Student: What is the target?

Tutor: A universal stress protein from Actinoplanes, possibly just one domain of it.

Student: I have its sequence and that of a starting nanobody.

Target: MISSRVVLCGVDGSTTSLRAAMYAAGIARRERCRLVVAYVIAPGPFEWAVMGGGGLLAQLRAELSRTVEAEVRALVEDCPGTVTFVSRVGRPTDCLSAIADEVRADMVVVGVSRGWRRRCGVSVAAGLIRVGRWPVVVVP

Nanobody: EVQLVESGGGQVETGGSLRLSCQASGSLLDFLLFAWFRQRPGKEREFVATISPRLGYTTYGSSVKGRFTISRDNAKSTVYLQMNSLKPEDTAVYYCYAYSGDYDSWGQGTQVTVSS

The two are predicted to dock like this:
Amino acid sequence: MISSRVVLCGVDGSTTSLRAAMYAAGIARRERCRLVVAYVIAPGPFEWAVMGGGGLLAQLRAELSRTVEAEVRALVEDCPGTVTFVSRVGRPTDCLSAIADEVRADMVVVGVSRGWRRRCGVSVAAGLIRVGRWPVVVVP
Amino acid sequence: EVQLVESGGGQVETGGSLRLSCQASGSLLDFLLFAWFRQRPGKEREFVATISPRLGYTTYGSSVKGRFTISRDNAKSTVYLQMNSLKPEDTAVYYCYAYSGDYDSWGQGTQVTVSS
């Protein structure tokens, strides 16, 4: 029996975020919850897209979203509950907060940033904790 | 950050073939996506092809589908673009692009010139 509870996992396509999705799927499997995986595309990495025009940006975002969805679904193939994939463009904390409200998430799972975001000191997990509306699981 | 070095560009006659290489300074498996883009003189940069190094999934721009093939060799940390049946409109600077999910990187580009 699948419960009405929802686990939300935020991913950015990095290997760390994919491990977070695997962990979130494990929680959803054990608790028999819905899993929502949100791919948030941060605007900063695509500065070159302004130079290439709007069509290039849309094509790249579509390809990235398709690729991330395929990788996530391969990782969570055996999850017994519904797995929903959504994508958004924007700041991760803002987007994940909005999605969590939309789906009425019972918890939010994110990975530890390992690359450029770590060096810049920005933490999605810290931002979600500061909002204070959901339990946050941070996967190393 | 990853360094990307393209090679294999040059001049070729219409109908000819070239293979572009993009050597990455680290493992391809650290990346969500590699892509080839091109820019013709005076035109916007346009999408050519993508590959997921982890899963091997590929996509192609409509103008090159059936003629170009993107591939990778994870052991050599290299992404390839095999370009067959080349046309004058394929003349462009070709750029390798990598996106980790966290950051991106561009190569310096390699010139491909297709003569009539």
């Amino acid at each position: 029996m699948i419960s009405s509870r929802v686990v939300l996992c935020g991913v950015d396509g990095s290997t760390t975020s994919l491990r977070a999705a695997m962990y979130a799927a494990g929680i959803a499997r054990r608790e028999r919850c819905r899993l929502v995986v949100a791919y948030v595309i941060a605007p900063g990495p695509f500065e070159w897209a302004v130079m290439g025009g709007g069509g290039l940006l849309a094509q790249l975002r579509a390809e990235l979203s398709r690729t991330v969805e395929a990788e996530v679904r391969a990782l969570v193939e055996d999850c017994p509950g519904t797995v929903t994939f959504v994508s958004r463009v924007g700041r991760p904390t803002d987007c994940l907060s909005a999605i969590a409200d939309e789906v009425r998430a019972d918890m939010v799972v994110v990975g530890v940033s390992r690359g450029w975001r770590r060096r810049c000191g920005v933490s999605v997990a810290a931002g979600l904790i500061r909002v204070g509306r959901w339990p946050v699981v941070v996967v190393p | 950050e990853v360094q990307l070095v393209e090679s294999g560009g040059g001049q070729v006659e219409t109908g000819g073939s070239l293979r572009l290489s993009c050597q990455a300074s680290g493992s391809l498996l650290d990346f969500l996506l590699f892509a080839w883009f091109r820019q013709r003189p005076g035109k916007e940069r346009e999408f050519v092809a993508t590959i997921s190094p982890r899963l091997g999934y590929t996509t192609y721009g409509s103008s090159v589908k059936g003629r170009f093939t993107i591939s990778r060799d994870n052991a050599k940390s290299t992404v390839y673009l095999q370009m067959n049946s080349l046309k004058p409109e394929d003349t462009a600077v070709y750029y390798c692009y990598a996106y980790s999910g966290d950051y991106d990187s561009w190569g310096q580009g390699t010139q491909v010139t297709v003569s009539s």

Where is the site?

Tutor: It spans the target's helical surface from Glu47 to Glu71 and the loops around Gly13 and Arg117. Numbering is sequential along each chain, not by an antibody scheme. All structures and binding effects here come from prediction, not experiment.

Student: Each candidate mutates the incumbent, the best binder so far. Does Tyr57 to Arg with Gly101 to Leu hold the target more firmly than the start?

Tutor: Yes, more firmly in the prediction, so it becomes the incumbent. In CDR3, leucine packs against target Asp12 and Ser14, which glycine only grazed. In CDR2, position 57 moves from target Ala70 to Arg66, despite the like charge. The added loop packing may help, but neither mutation is isolated.

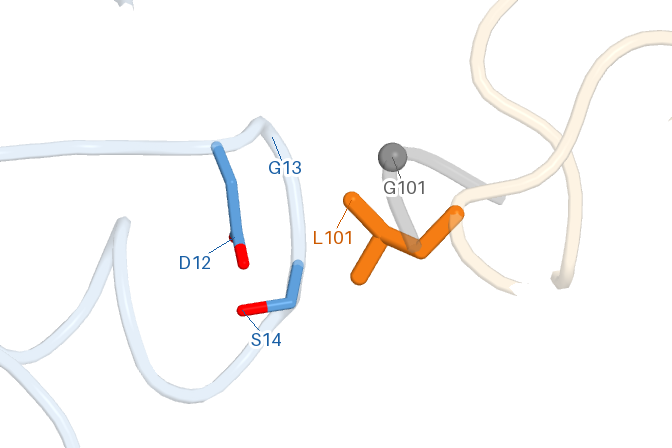
Gly101 to Leu beside target Asp12, Gly13 and Ser14, with the old side chain gray, the new orange and target residues blue. These views use one predicted model apiece and draw its polar contacts as dashes; the discussion ignores those that don't recur across predictions.

Student: Is Thr50 to Ile with Leu55 to Ile a gain in affinity?

Tutor: No, predicted affinity falls. In CDR2, position 50 still meets target Glu63, while 55 keeps target Glu71 but loses Ala70. Isoleucine branches nearer the backbone and may fit less well.

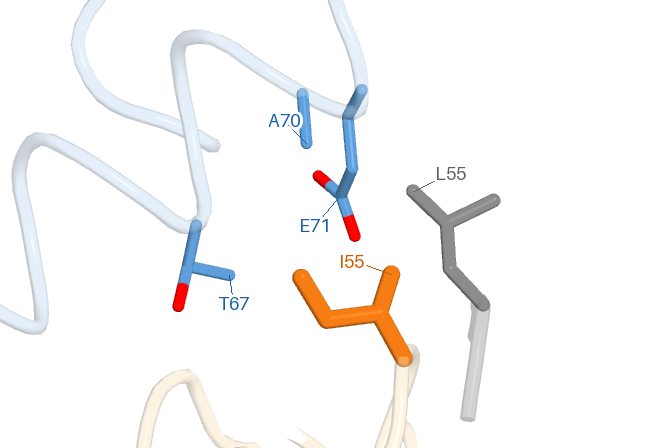
Leu55 to Ile near target Thr67, Ala70 and Glu71.

Student: Where does Ser52 to Arg stand?

Tutor: Behind the incumbent in predicted binding. This CDR2 serine only brushed the target. Arginine forms a salt bridge with target Glu71 and a hydrogen bond to Gly13's backbone, but the pose shifts and binder Arg54 loses its own bond to Gly13. The arginines probably compete for one spot.

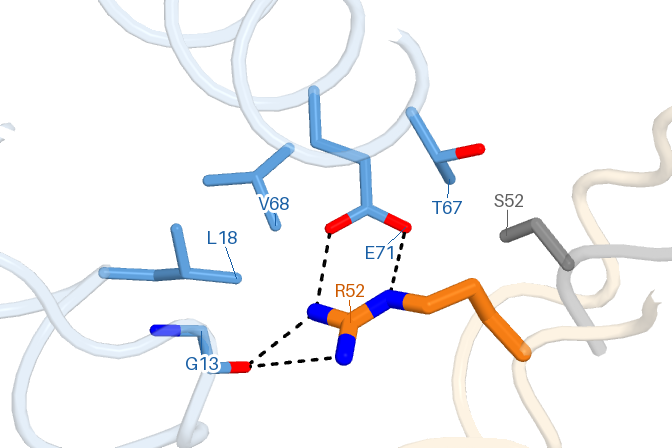
Ser52 to Arg near target Gly13, Thr67 and Glu71.

Student: Is it correct that Arg54 to His with Arg57 to Asp outperforms the incumbent?

Tutor: No, it is predicted to underperform badly, with no reliable pose. Arg54 tied target Gly13 to Glu71, a job the shorter, mostly neutral histidine probably cannot do. Aspartate removes the like charge beside target Arg66 but brings an acid near Glu63. Either could be responsible.

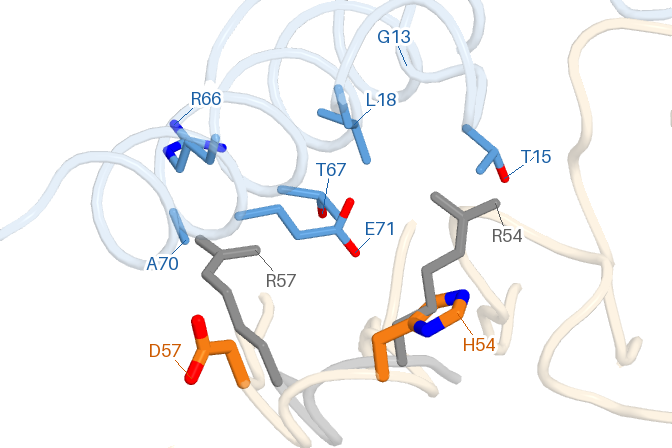
Arg54 to His and Arg57 to Asp near target Gly13, Arg66 and Glu71.

Student: I'm curious whether Leu55 to Gly binds more firmly.

Tutor: No, far less firmly by prediction, and the model cannot place it confidently. Glycine has no side chain to cover target Ala70 and Glu71, and may also loosen CDR2.

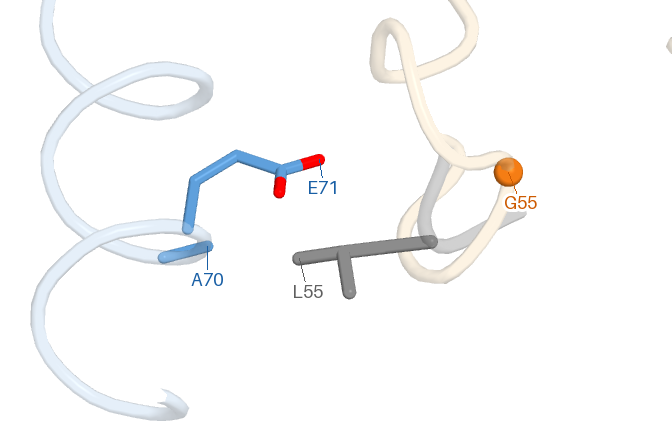
Leu55 to Gly beside target Ala70 and Glu71.

Student: Does Leu55 to Val raise affinity?

Tutor: No, predicted affinity drops. Like isoleucine, valine keeps target Glu71 and misses Ala70. Together these variants suggest that leucine's reach and shape matter.

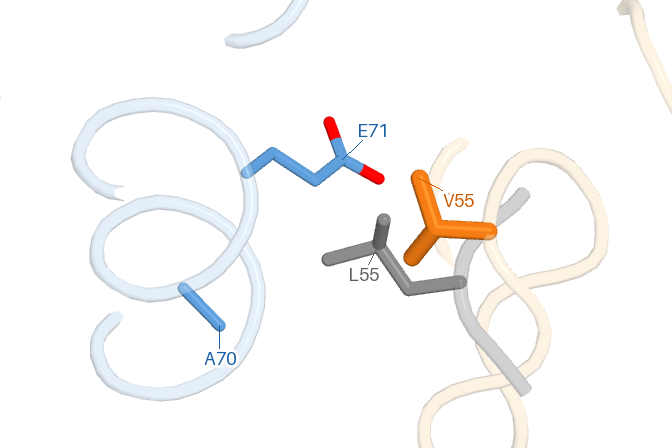
Leu55 to Val beside target Ala70 and Glu71.

Student: How does Leu32 to Tyr compare?

Tutor: It falls far behind in the prediction, without a dependable pose. This CDR1 leucine rested on target Leu64 and Val68, a hydrophobic patch that may lack room for a ring and its hydroxyl.

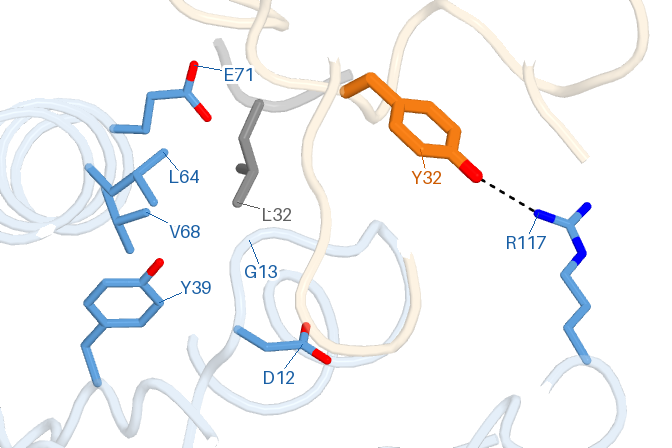
Leu32 to Tyr near target Tyr39, Leu64 and Val68.

Student: Does Tyr97 to Ser outperform the incumbent?

Tutor: No, it is predicted to bind far worse, and its placement is uncertain. The CDR3 ring lay against target Leu60, and small, polar serine presumably leaves that surface uncovered.

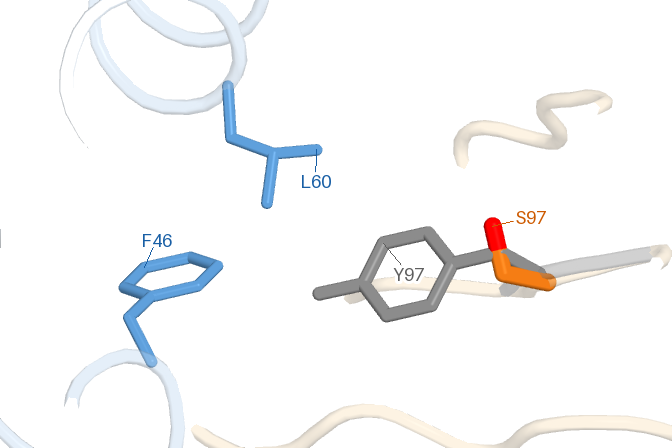
Tyr97 to Ser, laid onto the earlier design's pose, near target Phe46 and Leu60.

Student: Would Leu32 to Ile grip more firmly?

Tutor: Yes, more firmly as modelled, and it is the new incumbent. Position 32 keeps target Leu64 and trades Val68 for Gly13, while binder Arg54 adds packing on target Glu71. A compact, branched hydrophobe seems to suit this gap between helix and loop.

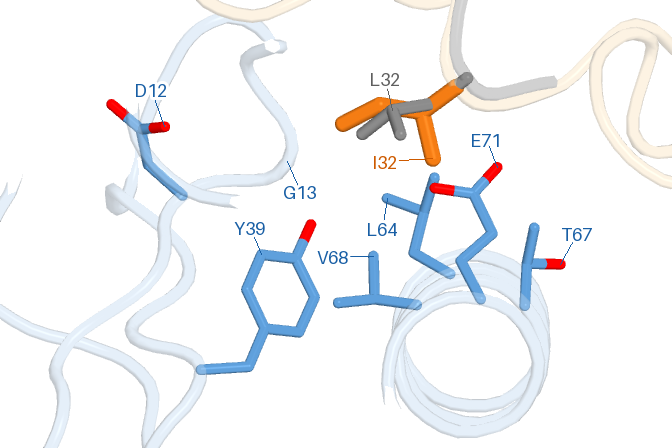
Leu32 to Ile near target Gly13, Leu64 and Val68.

Student: Is Tyr103 to Gly with Asp104 to Gly a gain in affinity?

Tutor: No, predicted affinity is about unchanged, so the incumbent stays. Both CDR3 residues only skimmed the target near Pro45. Gly104 gains a backbone hydrogen bond to target Glu47, perhaps offsetting the packing that binder Tyr97 and Trp106 lose on target Trp48.

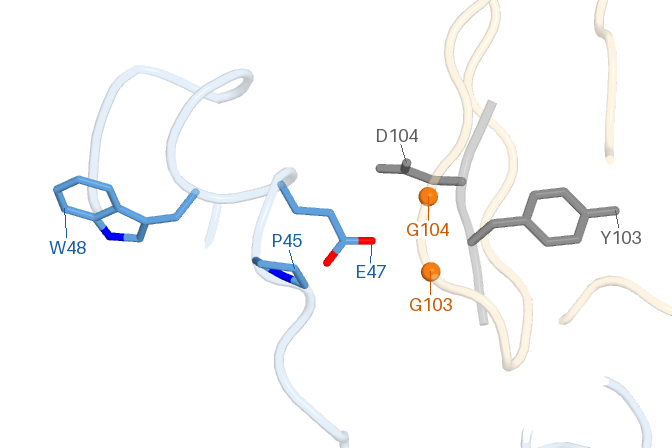
Tyr103 to Gly and Asp104 to Gly near target Pro45, Glu47 and Trp48.

Student: Where does Leu33 to Val with Tyr99 to Gly stand?

Tutor: Far behind, the model predicts. In CDR1, valine keeps target Leu64 but loses Thr67. In CDR3, glycine gives up tyrosine's packing on target Phe46 and Leu64. Shrinking both probably leaves Leu64 poorly covered.

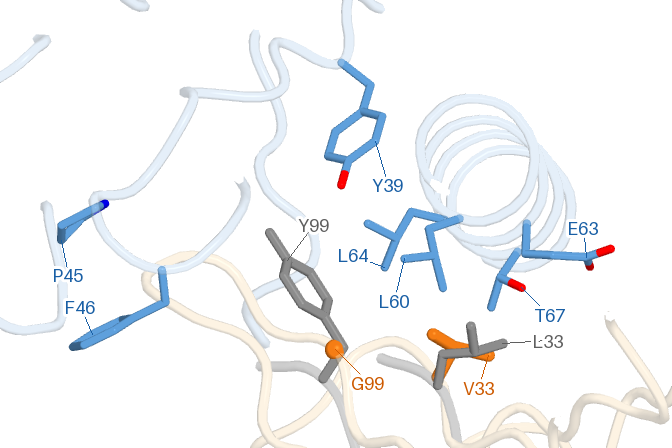
Leu33 to Val and Tyr99 to Gly near target Phe46, Leu64 and Thr67.

Student: Is it correct that Arg54 to Met with Tyr97 to Ile does better?

Tutor: No, its predicted binding is far worse. Methionine touches target Leu18 but cannot replace arginine's salt bridge to Glu71 or hydrogen bond to Gly13. Isoleucine keeps target Trp48 and loses Leu60. Both losses plausibly contribute.

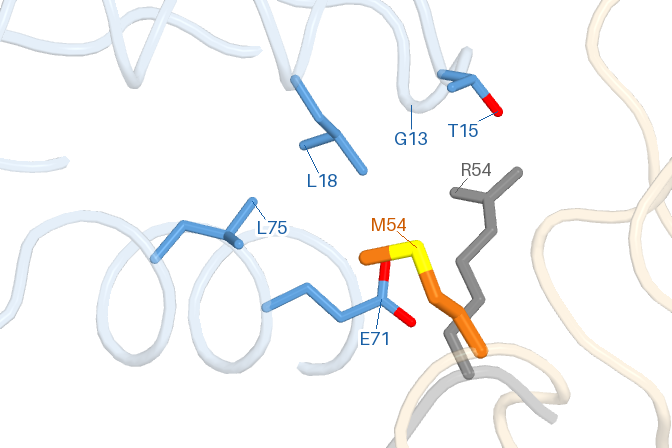
Arg54 to Met near target Gly13, Leu18 and Glu71.

Student: I wonder whether Phe34 to Ile with Leu101 to Ala holds more firmly.

Tutor: Yes, the predicted hold is firmer, and this becomes the incumbent. Position 34, in CDR1, makes no steady target contact either way. Alanine still packs on target Asp12 and Ser14, and the backbones of binder Ser100 and Ala101 now hydrogen-bond to target Arg117. A smaller side chain may let CDR3 settle closer, though position 34 could act indirectly.

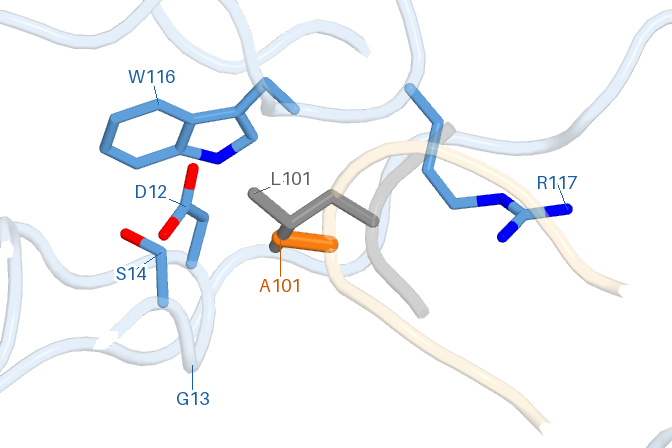
Leu101 to Ala near target Asp12, Ser14 and Arg117.

Student: Does Phe31 to Leu with Ile34 to Val improve affinity?

Tutor: No, computed affinity stays about level, and the incumbent remains. Neither CDR1 position steadily touches the target before or after, which may explain the tolerance, although binder Ile32 loses target Thr67.

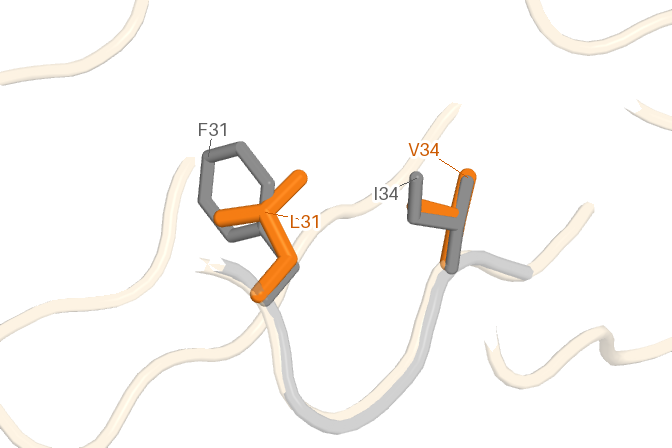
Phe31 to Leu and Ile34 to Val, with no target residue close enough to draw.

Student: Where does Leu33 to Phe with Asp102 to Glu land?

Tutor: Far behind in predicted binding. Phenylalanine keeps target Leu64 but loses Glu63, and binder Tyr97 comes off target Leu60. Either acid at 102 only grazes the target loop around Arg117. The ring may crowd the interface, but the contacts don't fully explain so large a drop.

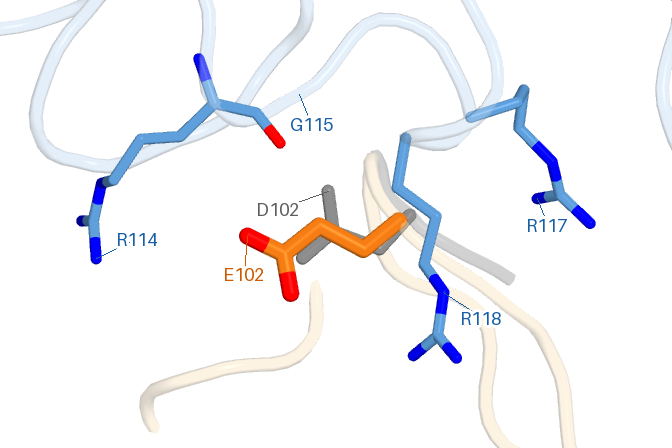
Asp102 to Glu near target Arg114, Gly115, Arg117 and Arg118.

Student: Does Arg57 to Gln with Tyr103 to Glu outperform the incumbent?

Tutor: No, it is predicted to underperform. In this incumbent, Arg57 forms a salt bridge with target Glu63 and a hydrogen bond to Thr67, whereas neutral glutamine merely brushes Ala70. Binder positions 100 and 103 also lose their backbone bonds to target Arg117. Those losses probably outweigh relief from the like charge of target Arg66.

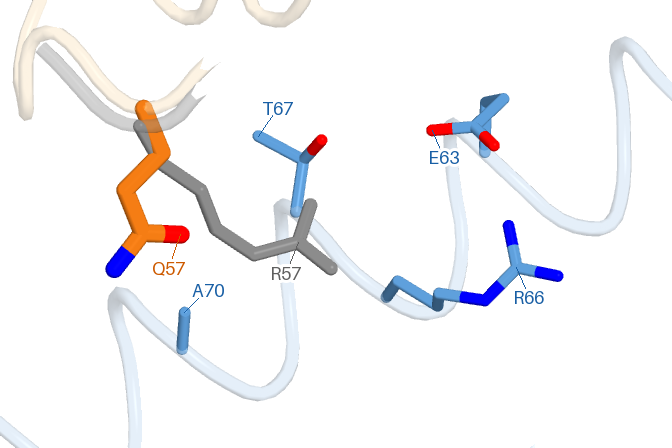
Arg57 to Gln near target Glu63, Arg66, Thr67 and Ala70.

Student: Does Ala101 to Pro with Tyr103 to Asp bind more firmly?

Tutor: No, less firmly in the model. Proline keeps alanine's contacts and adds target Gly13, but Asp103 loses tyrosine's backbone bond to target Arg117, as does binder Ser100. CDR3 may be reshaped, and an acid near arginine does not guarantee a salt bridge.

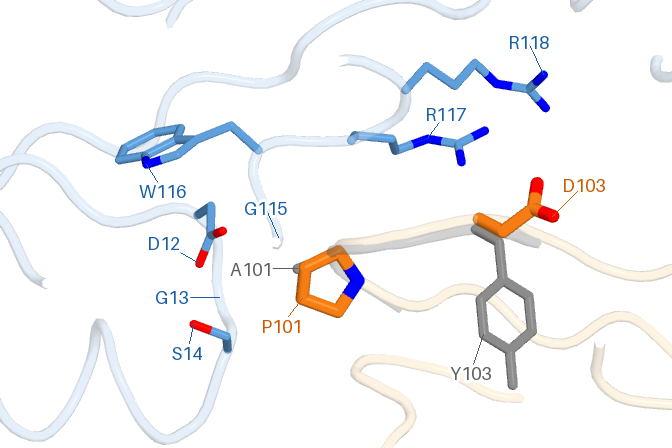
Ala101 to Pro and Tyr103 to Asp near target Asp12, Gly13, Ser14 and Arg117.

Student: Is Ser100 to Leu a gain in affinity?

Tutor: No, predicted affinity falls sharply. The backbone bond to target Arg117 disappears, leucine only grazes target Asp12 to Ser14, and the pose shifts, with binder Ala101 losing Ser14. The bulk probably stops CDR3 from seating.

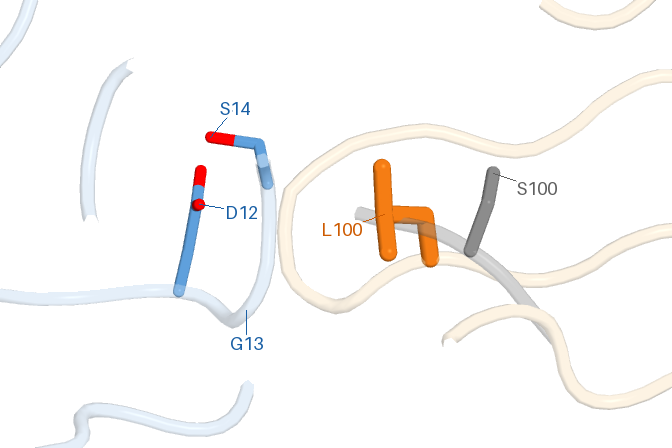
Ser100 to Leu near target Asp12, Gly13 and Ser14.

Student: Which design is best overall?

Tutor: The incumbent carrying Leu32 to Ile, Phe34 to Ile, Tyr57 to Arg and Gly101 to Ala. It is predicted to bind far better than the start, with a confidently modelled interface.

Final design: EVQLVESGGGQVETGGSLRLSCQASGSLLDFILIAWFRQRPGKEREFVATISPRLGRTTYGSSVKGRFTISRDNAKSTVYLQMNSLKPEDTAVYYCYAYSADYDSWGQGTQVTVSS

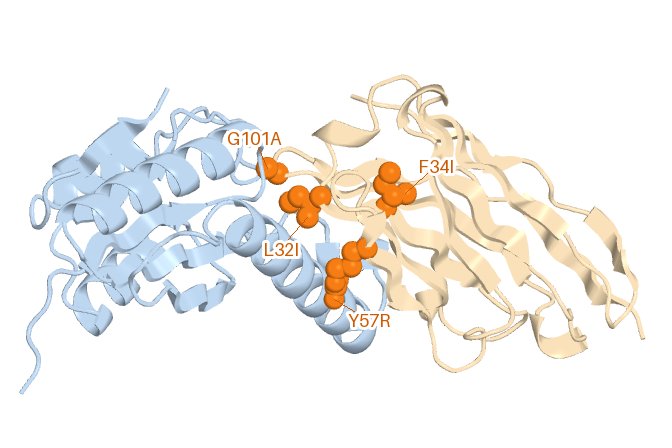
The final complex, with the target pale blue, the binder pale orange and side chains that differ from the start as orange spheres.

Student: So what does this target want from a binder?

Tutor: The predictions favor hydrophobic cover for its helical surface: binder Ile32, Leu33 and Tyr99 around target Leu64, Tyr97 on Leu60, and Leu55 across Ala70 and Glu71. Framework Phe37 and Trp106 extend that cover around target Met51, though neither is varied here.

They also favor arginines at binder 54 and 57, facing target Glu71 and Glu63, although that evidence comes from paired mutations. In CDR3, small residues at 100 and 101 appear to let the backbone bond to target Arg117, which binder Tyr99, Tyr103 and Asp104 also engage.

They argue against tyrosine at 32, a competing arginine at 52, shortening 55 or 97, and bulk at 100. With less certainty, they disfavor changing Leu33, stripping Tyr99 or placing an acid at 103.